# A nanobody at the surface of a bacterial SH3 domain-containing protein

The target is an SH3 domain-containing protein from Streptosporangiales, and the sequence shown may be just one domain of it. The binder is a nanobody. Nothing here is measured in a laboratory: structures and outcomes alike come from computation.

Target: MAVEDTAQRAVRFDFRVPGVRIFARPDGGPTRQGLGYPGQGFEVDNFAAGAPYTCDWEHGRNVATGVVGWVPSCNTVA

Starting nanobody: EVQLQESGGGLVQAGGSLRLSCAASGSSISNYRMGWYRQAPGKQREVVAVISSSGQAVYVDSVKGRFTISRDNAKNTVYLQMNSLKPEDTAVYYCNVPGGPRGIGGEWGKGTLVTVSS

The predicted pose of the binder on its target:
């Protein structure tokens, strides 16, 4: 018997380096939302492909602070 | 460097299903998150689903509940099961490693075309 349905809605990642900027938009515009630090957790619920950058974008919530926004995929770890 | 080969696309009627495969060679993908992407004519490539190295998955809203990403590390392969297909799912589908300055991702391949007719 397996129960796995809810795990597909959000995935817990973490910040790779100190001071990861969390943006309002998935294009690296002005920082408006806050920062993330390793150990705080980043609960990802959506993605966007990066157009001019090498990284994709992850939408989520800093678990420790509650700040919501977009983070480059290069700045998180699974 | 890793080489990725997409397959499994085709023509299917709305409501139908397809299973895409992404076979990796050259290096193991078992320690990396992997993604499926798609590009419709005249549109930018978008991420569809990402699976972590441990098998946890995240989907864009438009495919949640219909698509399932999975991996078989022993076969060095990632899959996308697409159910309840809609005409708006029509696109060329690609797999890759979600990129970064130090990622192992390679150039985009040719992809596999999925056409969903109404």
């Amino acid at each position: 018997m397996a129960v796995e349905d809810t795990a597909q809605r959000a995935v817990r990642f973490d910040f790779r380096v100190p001071g990861v900027r969390i943006f309002a938009r998935p294009d690296g515009g002005p920082t408006r939302q806050g920062l993330g630090y390793p150990g705080q957790g980043f609960e990802v619920d959506n993605f966007a492909a990066g157009a001019p950058y090498t990284c994709d974008w992850e939408h989520g919530r800093n678990v420790a602070t509650g700040v919501v926004g977009w983070v480059p995929s290069c700045n998180t770890v699974a | 460097e890793v080489q990725l080969q997409e397959s499994g696309g085709g023509l299917v009627q709305a409501g139908g299903s397809l299973r895409l495969s992404c076979a990796a060679s050259g290096s193991s993908i078992s320690n990396y998150r992997m993604g499926w992407y798609r590009q419709a004519p005249g549109k930018q490539r978008e991420v569809v689903a990402v699976i972590s190295s441990s098998g946890q998955a995240v989907y864009v809203d438009s495919v949640k509940g219909r698509f399932t990403i999975s991996r078989d590390n022993a076969k060095n392969t990632v899959y996308l099961q697409m159910n309840s297909l809609k005409p708006e799912d029509t696109a060329v589908y690609y797999c890759n490693v979600p990129g970064g300055p130090r990622g192992i991702g390679g150039e985009w391949g040719k992809g596999t075309l999925v056409t969903v007719s109404s």

Residues are numbered sequentially along each chain, not by an antibody scheme.

The starting design meets the target with CDR1, CDR2 and part of its framework. Binder R33, in CDR1, forms a salt bridge with target E58 and hydrogen bonds with target T76. Binder V47, V50 and V58 gather around target F47, while binder Q56 and Y59 rest against target V11 and Q8, respectively. From the framework, Y37 hydrogen-bonds to target D56, and K64 to the backbone of target D45.

Every swap is made in the nanobody and compared with the working design, the best one so far.

## 1. A57->T

Binder A57, in CDR2, only grazes target A7, Q8 and V11. With threonine there, predicted affinity decreases, and the swap is dropped. The variant has no reliable placement on the target. Alanine's faint contacts do not explain this, though a side chain that branches close to the backbone may fit poorly here.

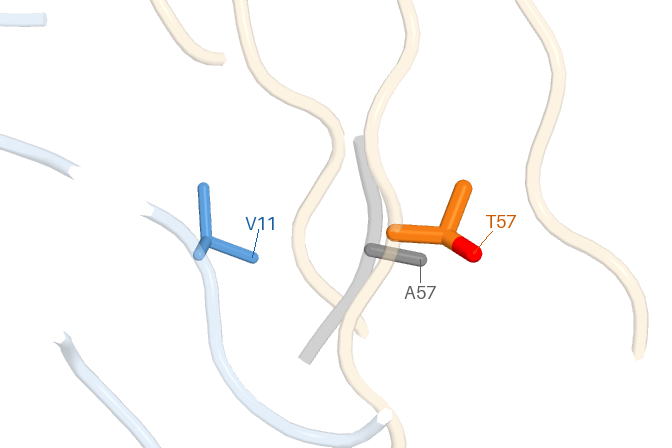
A57->T beside target V11, with the old side chain gray, the new one orange and target residues blue. These views use one predicted model apiece and draw its polar contacts as dashes; the description keeps to bonds found in a majority of the models.

## 2. V58->T

Binder V58, also in CDR2, nestles among target V11, V44, D45 and F47. Computed binding goes down with threonine, so valine stays. The modelled pose becomes uncertain. Threonine has nearly the shape of valine but trades a methyl for a hydroxyl, which suggests that this largely hydrophobic patch disfavors polar groups.

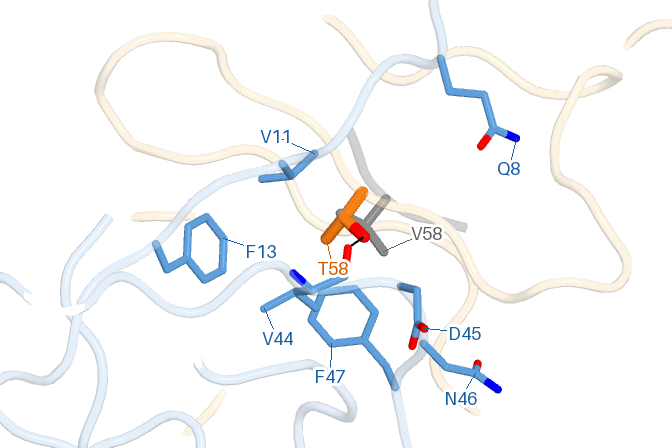
V58->T among target V11, V44, D45 and F47.

## 3. R33->V and G99->M

Binder R33 bonds to target E58 and T76, while G99 in CDR3 skims target C55, S73 and C74. Predicted affinity is lower for the pair, and neither swap is kept. No dependable pose emerges. Valine cannot make arginine's polar bonds, a plausible cause, but the methionine may share the blame.

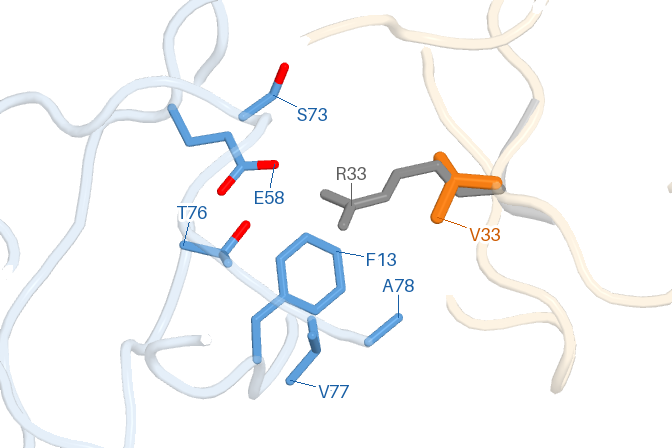
R33->V near target E58 and T76, with the variant overlaid on the earlier design's pose.

## 4. P98->Y

Binder P98, in CDR3, has no lasting contact with the target. With tyrosine in its place, predicted affinity increases, and this becomes the working design. Y98 lies against target F47, E58 and S73 and hydrogen-bonds to E58. The gain probably comes from reaching surface that proline leaves unused, with a ring for the aromatic neighbor and a hydroxyl for the acidic one.

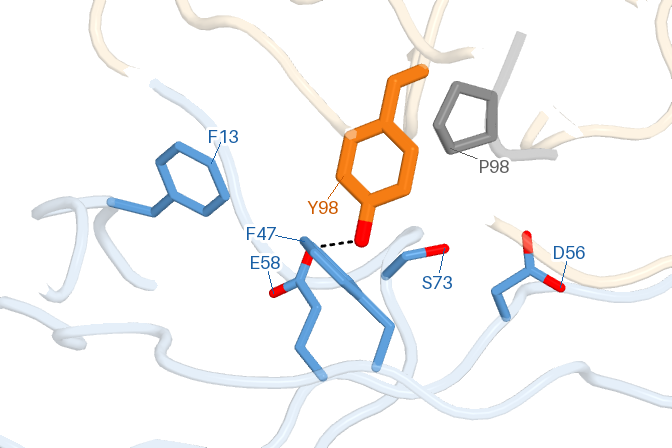
P98->Y with target F47, E58 and S73.

## 5. V58->H and G99->T

Binder V58 occupies the patch between target V11 and F47, and G99 brushes target S73, C74 and T76. Computed binding goes down sharply, and both swaps are discarded. The nanobody's position is again unresolved. A bulkier, polar histidine would be expected to suit this patch poorly, in keeping with design 2, but its effect cannot be separated from that of T99.

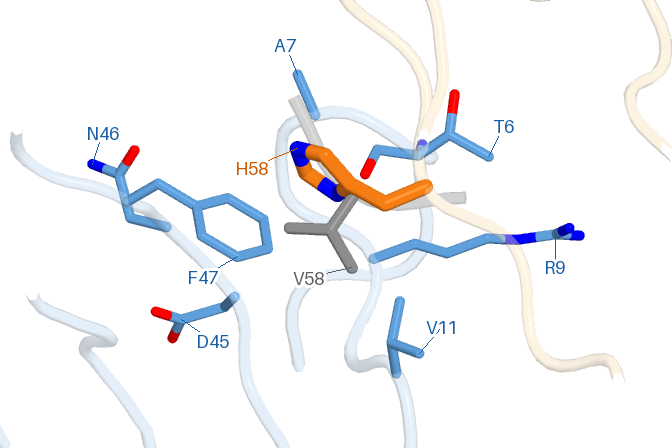
V58->H near target V11, D45 and F47.

## 6. Y59->F and G100->E

Binder Y59, in CDR2, leans on target Q8, whereas G100 in CDR3 has no consistent partner. Predicted affinity is higher, and both swaps enter the working design.

E100 forms a salt bridge with target R16, and the backbone of binder G99 gains a hydrogen bond to the same arginine. F59 only brushes target D45, N46 and F47. Binder R33 now lies near target R16, a meeting of like charges that the glutamate may soften. The salt bridge is an attractive explanation, although this design alone cannot divide the credit.

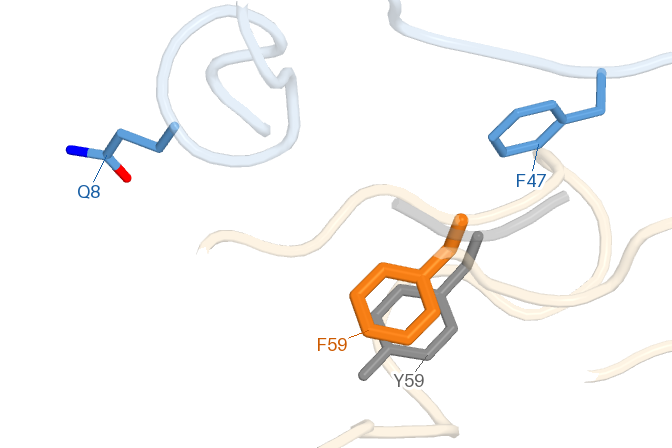
Y59->F beside target Q8 and F47.

## 7. Y98->G and I104->G

Binder Y98 contacts target F47 and S73 and bonds to E58, while I104, further along CDR3, makes no regular contact. Predicted affinity decreases steeply, so the working design is unchanged. The variant cannot be placed with any certainty. Losing the tyrosine is a likely cause, and the added glycines may also loosen the loop.

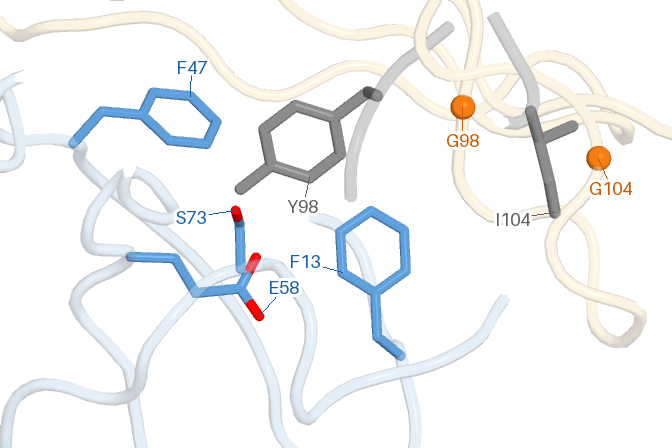
Y98->G and I104->G, superimposed on the earlier design's pose, with target F47, E58 and S73.

## 8. A57->Y and Y98->F

Binder A57 now lies at the fringe of target R9 and A10, and Y98 offers its hydroxyl to target E58. Computed binding goes down by a wide margin, and the pair is set aside.

F98 still meets target F47, E58 and S73 but cannot form the hydrogen bond. Y57 makes only glancing contact with target A7 through A10, and binder D61 loses its hold on target N46. The missing hydroxyl, the added bulk at 57, or both could be responsible.

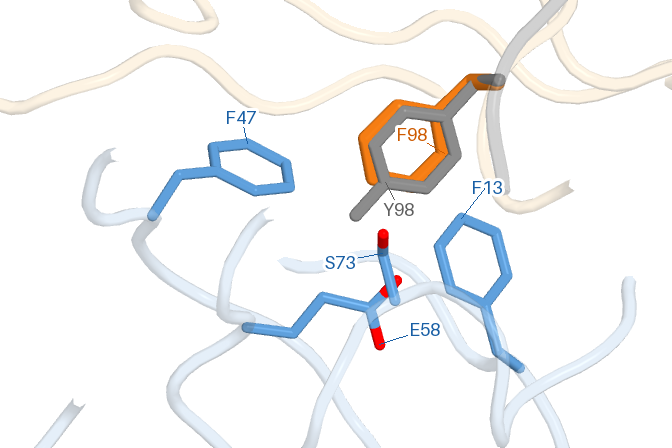
Y98->F with target F47, E58 and S73.

## 9. S52->T

Binder S52, in CDR2, sits just within reach of target V11 and F13. Threonine makes computed binding go up and is carried forward. T52 touches the same residues lightly, along with target A78, and binder Y98 now also rests against target D56. The extra methyl may suit these nonpolar neighbors or help settle the interface, but such faint contacts give no firm explanation.

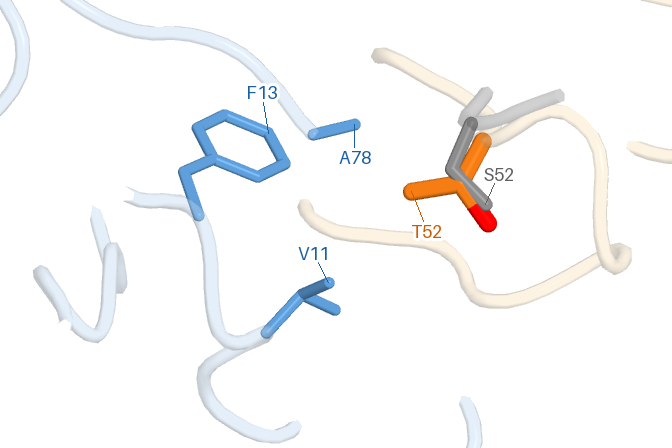
S52->T near target V11, F13 and A78.

## 10. Y98->T

Binder Y98 now spans target F47, D56, E58 and S73, with its hydrogen bond to E58. Predicted affinity is lower with threonine, and tyrosine is retained. T98 hydrogen-bonds to target D56, which binder Y37 also comes to lie against. A hydroxyl on a short side chain apparently cannot make up for the ring's broad contact and its reach to E58.

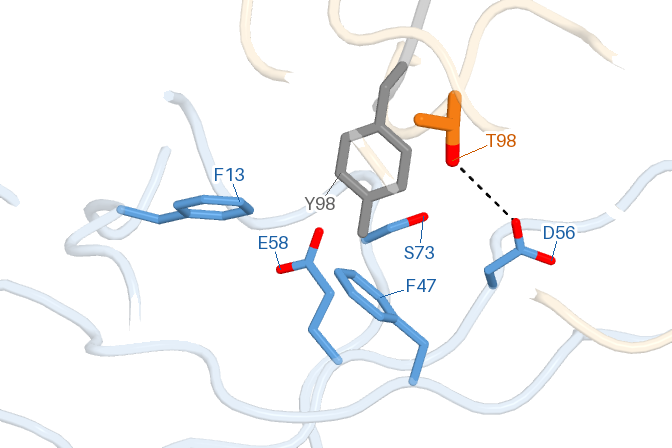
Y98->T with target F47, D56, E58 and S73.

## 11. Y98->G

The same binder tyrosine, lying between target F47 and E58, is replaced by glycine alone. Predicted affinity decreases greatly, and the swap is rejected.

G98 has no persistent contact. Binder R33 slips from target V77 and A78, and binder D61 loses its backbone bond to target N46, although binder V47 gains contact with target A49. Y98 therefore seems to steady the wider interface. Its removal is damaging even without the I104 swap of design 7.

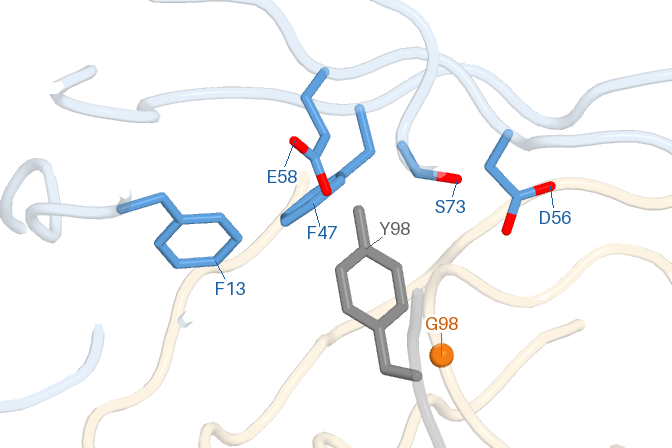
Y98->G with target F47, D56, E58 and S73.

## 12. F59->K

In the working design, binder F59 rests against target A7 and Q8. Computed binding is much lower with lysine, so the ring stays. K59 merely skirts target Q8, D45, N46 and F47, and forms no salt bridge with D45. A flexible, charged chain is probably a poor substitute for a flat surface beside this short target helix.

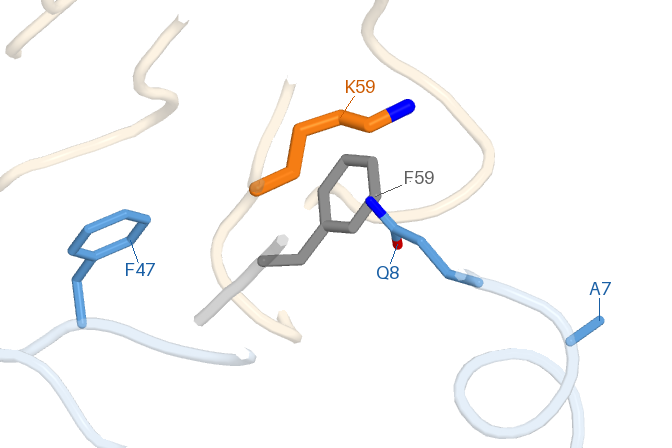
F59->K near target A7, Q8 and F47.

## 13. I29->F

Binder I29 belongs to CDR1 but does not engage the target in any sustained way. Predicted affinity is essentially unchanged with phenylalanine, and the swap is not adopted. F29 finds no partner either, so its larger surface presumably has nothing to contribute.

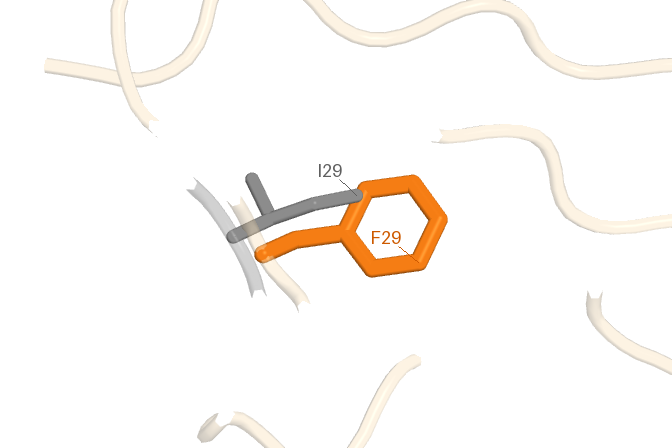
I29->F, with no target residue near enough to be drawn.

## 14. F59->Y

Binder F59, against target A7 and Q8, reverts to the starting tyrosine. Computed binding stays about level, and the working design keeps phenylalanine. Y59 contacts target Q8, as binder K64 now does too. Either ring appears to serve, which points to G100->E as the likelier source of the gain in design 6.

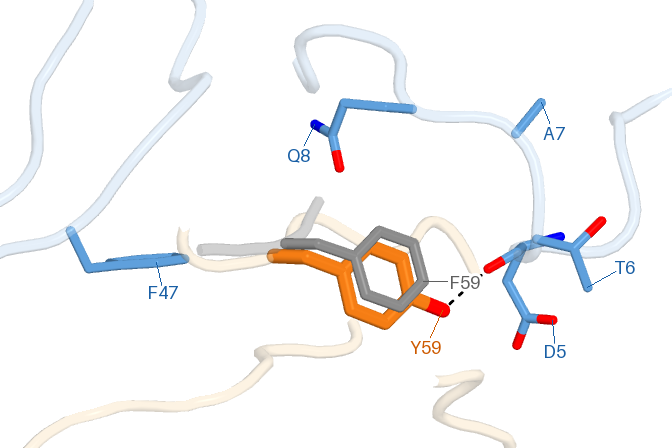
F59->Y beside target A7, Q8 and F47.

## 15. A57->P

Binder A57 has only marginal contact with target A7, R9 and V11. With proline, predicted affinity holds roughly steady, and alanine remains. P57 lightly touches target R9 and V11. Set beside the threonine and tyrosine variants, this suggests room for a compact nonpolar residue, though the contacts themselves reveal little.

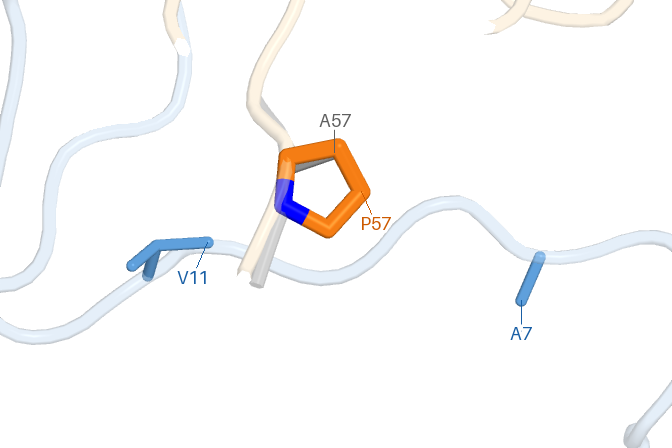
A57->P near target A7 and V11.

## 16. R33->I

Binder R33 bonds to target E58 and T76, lies along target F13, V77 and A78, and sits near the like-charged R16. Predicted affinity is far lower with isoleucine, and the swap is abandoned.

I33 keeps contact with target F13 and A78 but none of the polar bonds. Binder Y98 leaves target D56 and S73 and picks up F13, binder P101 parts from target R16, and binder Q44 meets target P52. As design 3 hinted, arginine's bonds appear to be worth more than any relief from charge repulsion.

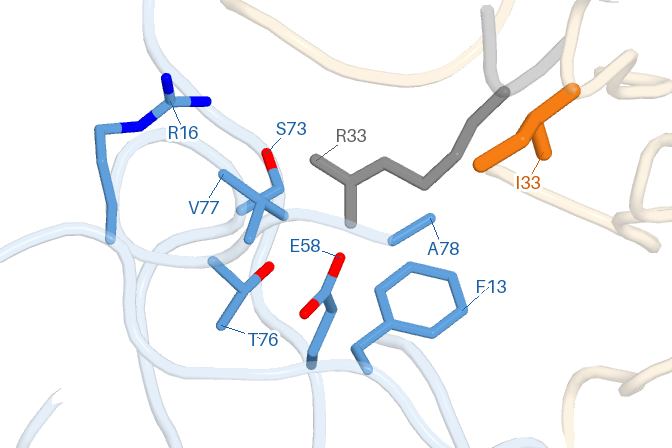
R33->I with target F13, R16, E58, T76, V77 and A78.

## What this target wants from a binder

The best design overall is design 9, which carries S52->T, Y59->F, P98->Y and G100->E. Its predicted affinity is far higher than that of the start, and its interface is modelled with confidence.

Final nanobody: EVQLQESGGGLVQAGGSLRLSCAASGSSISNYRMGWYRQAPGKQREVVAVITSSGQAVFVDSVKGRFTISRDNAKNTVYLQMNSLKPEDTAVYYCNVYGEPRGIGGEWGKGTLVTVSS

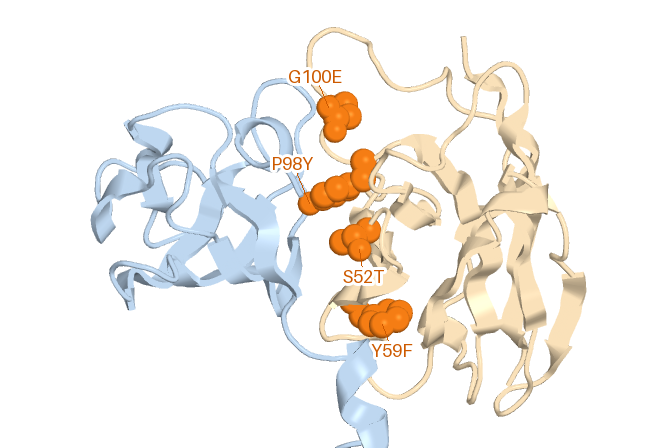
The whole final complex, with the target pale blue, the binder pale orange and side chains that differ from the start shown as orange spheres.

The predictions favor arginine at binder position 33 and tyrosine at 98, which converge on target E58. The arginine also bonds to target T76, while the tyrosine's ring meets target F47. That phenylalanine is surrounded by binder V47, V50, V58 and V60, and among these, position 58 appears to need a small hydrophobic side chain.

Around this core, the predictions favor an aromatic ring at binder 59 beside target Q8, threonine over serine at 52, and probably an acid at 100 to pair with target R16. Binder D61 and K64 add hydrogen bonds to target N46 and D45, although neither is varied here.

They disfavor aliphatic replacements for R33, small residues at 98, polar ones at 58, lysine at 59 and threonine at 57. Tyrosine at 57, phenylalanine at 98 and replacements for G99 are suspect, but each is seen only alongside another swap. Extra bulk at binder 29, out of contact with the target, brings no predicted benefit.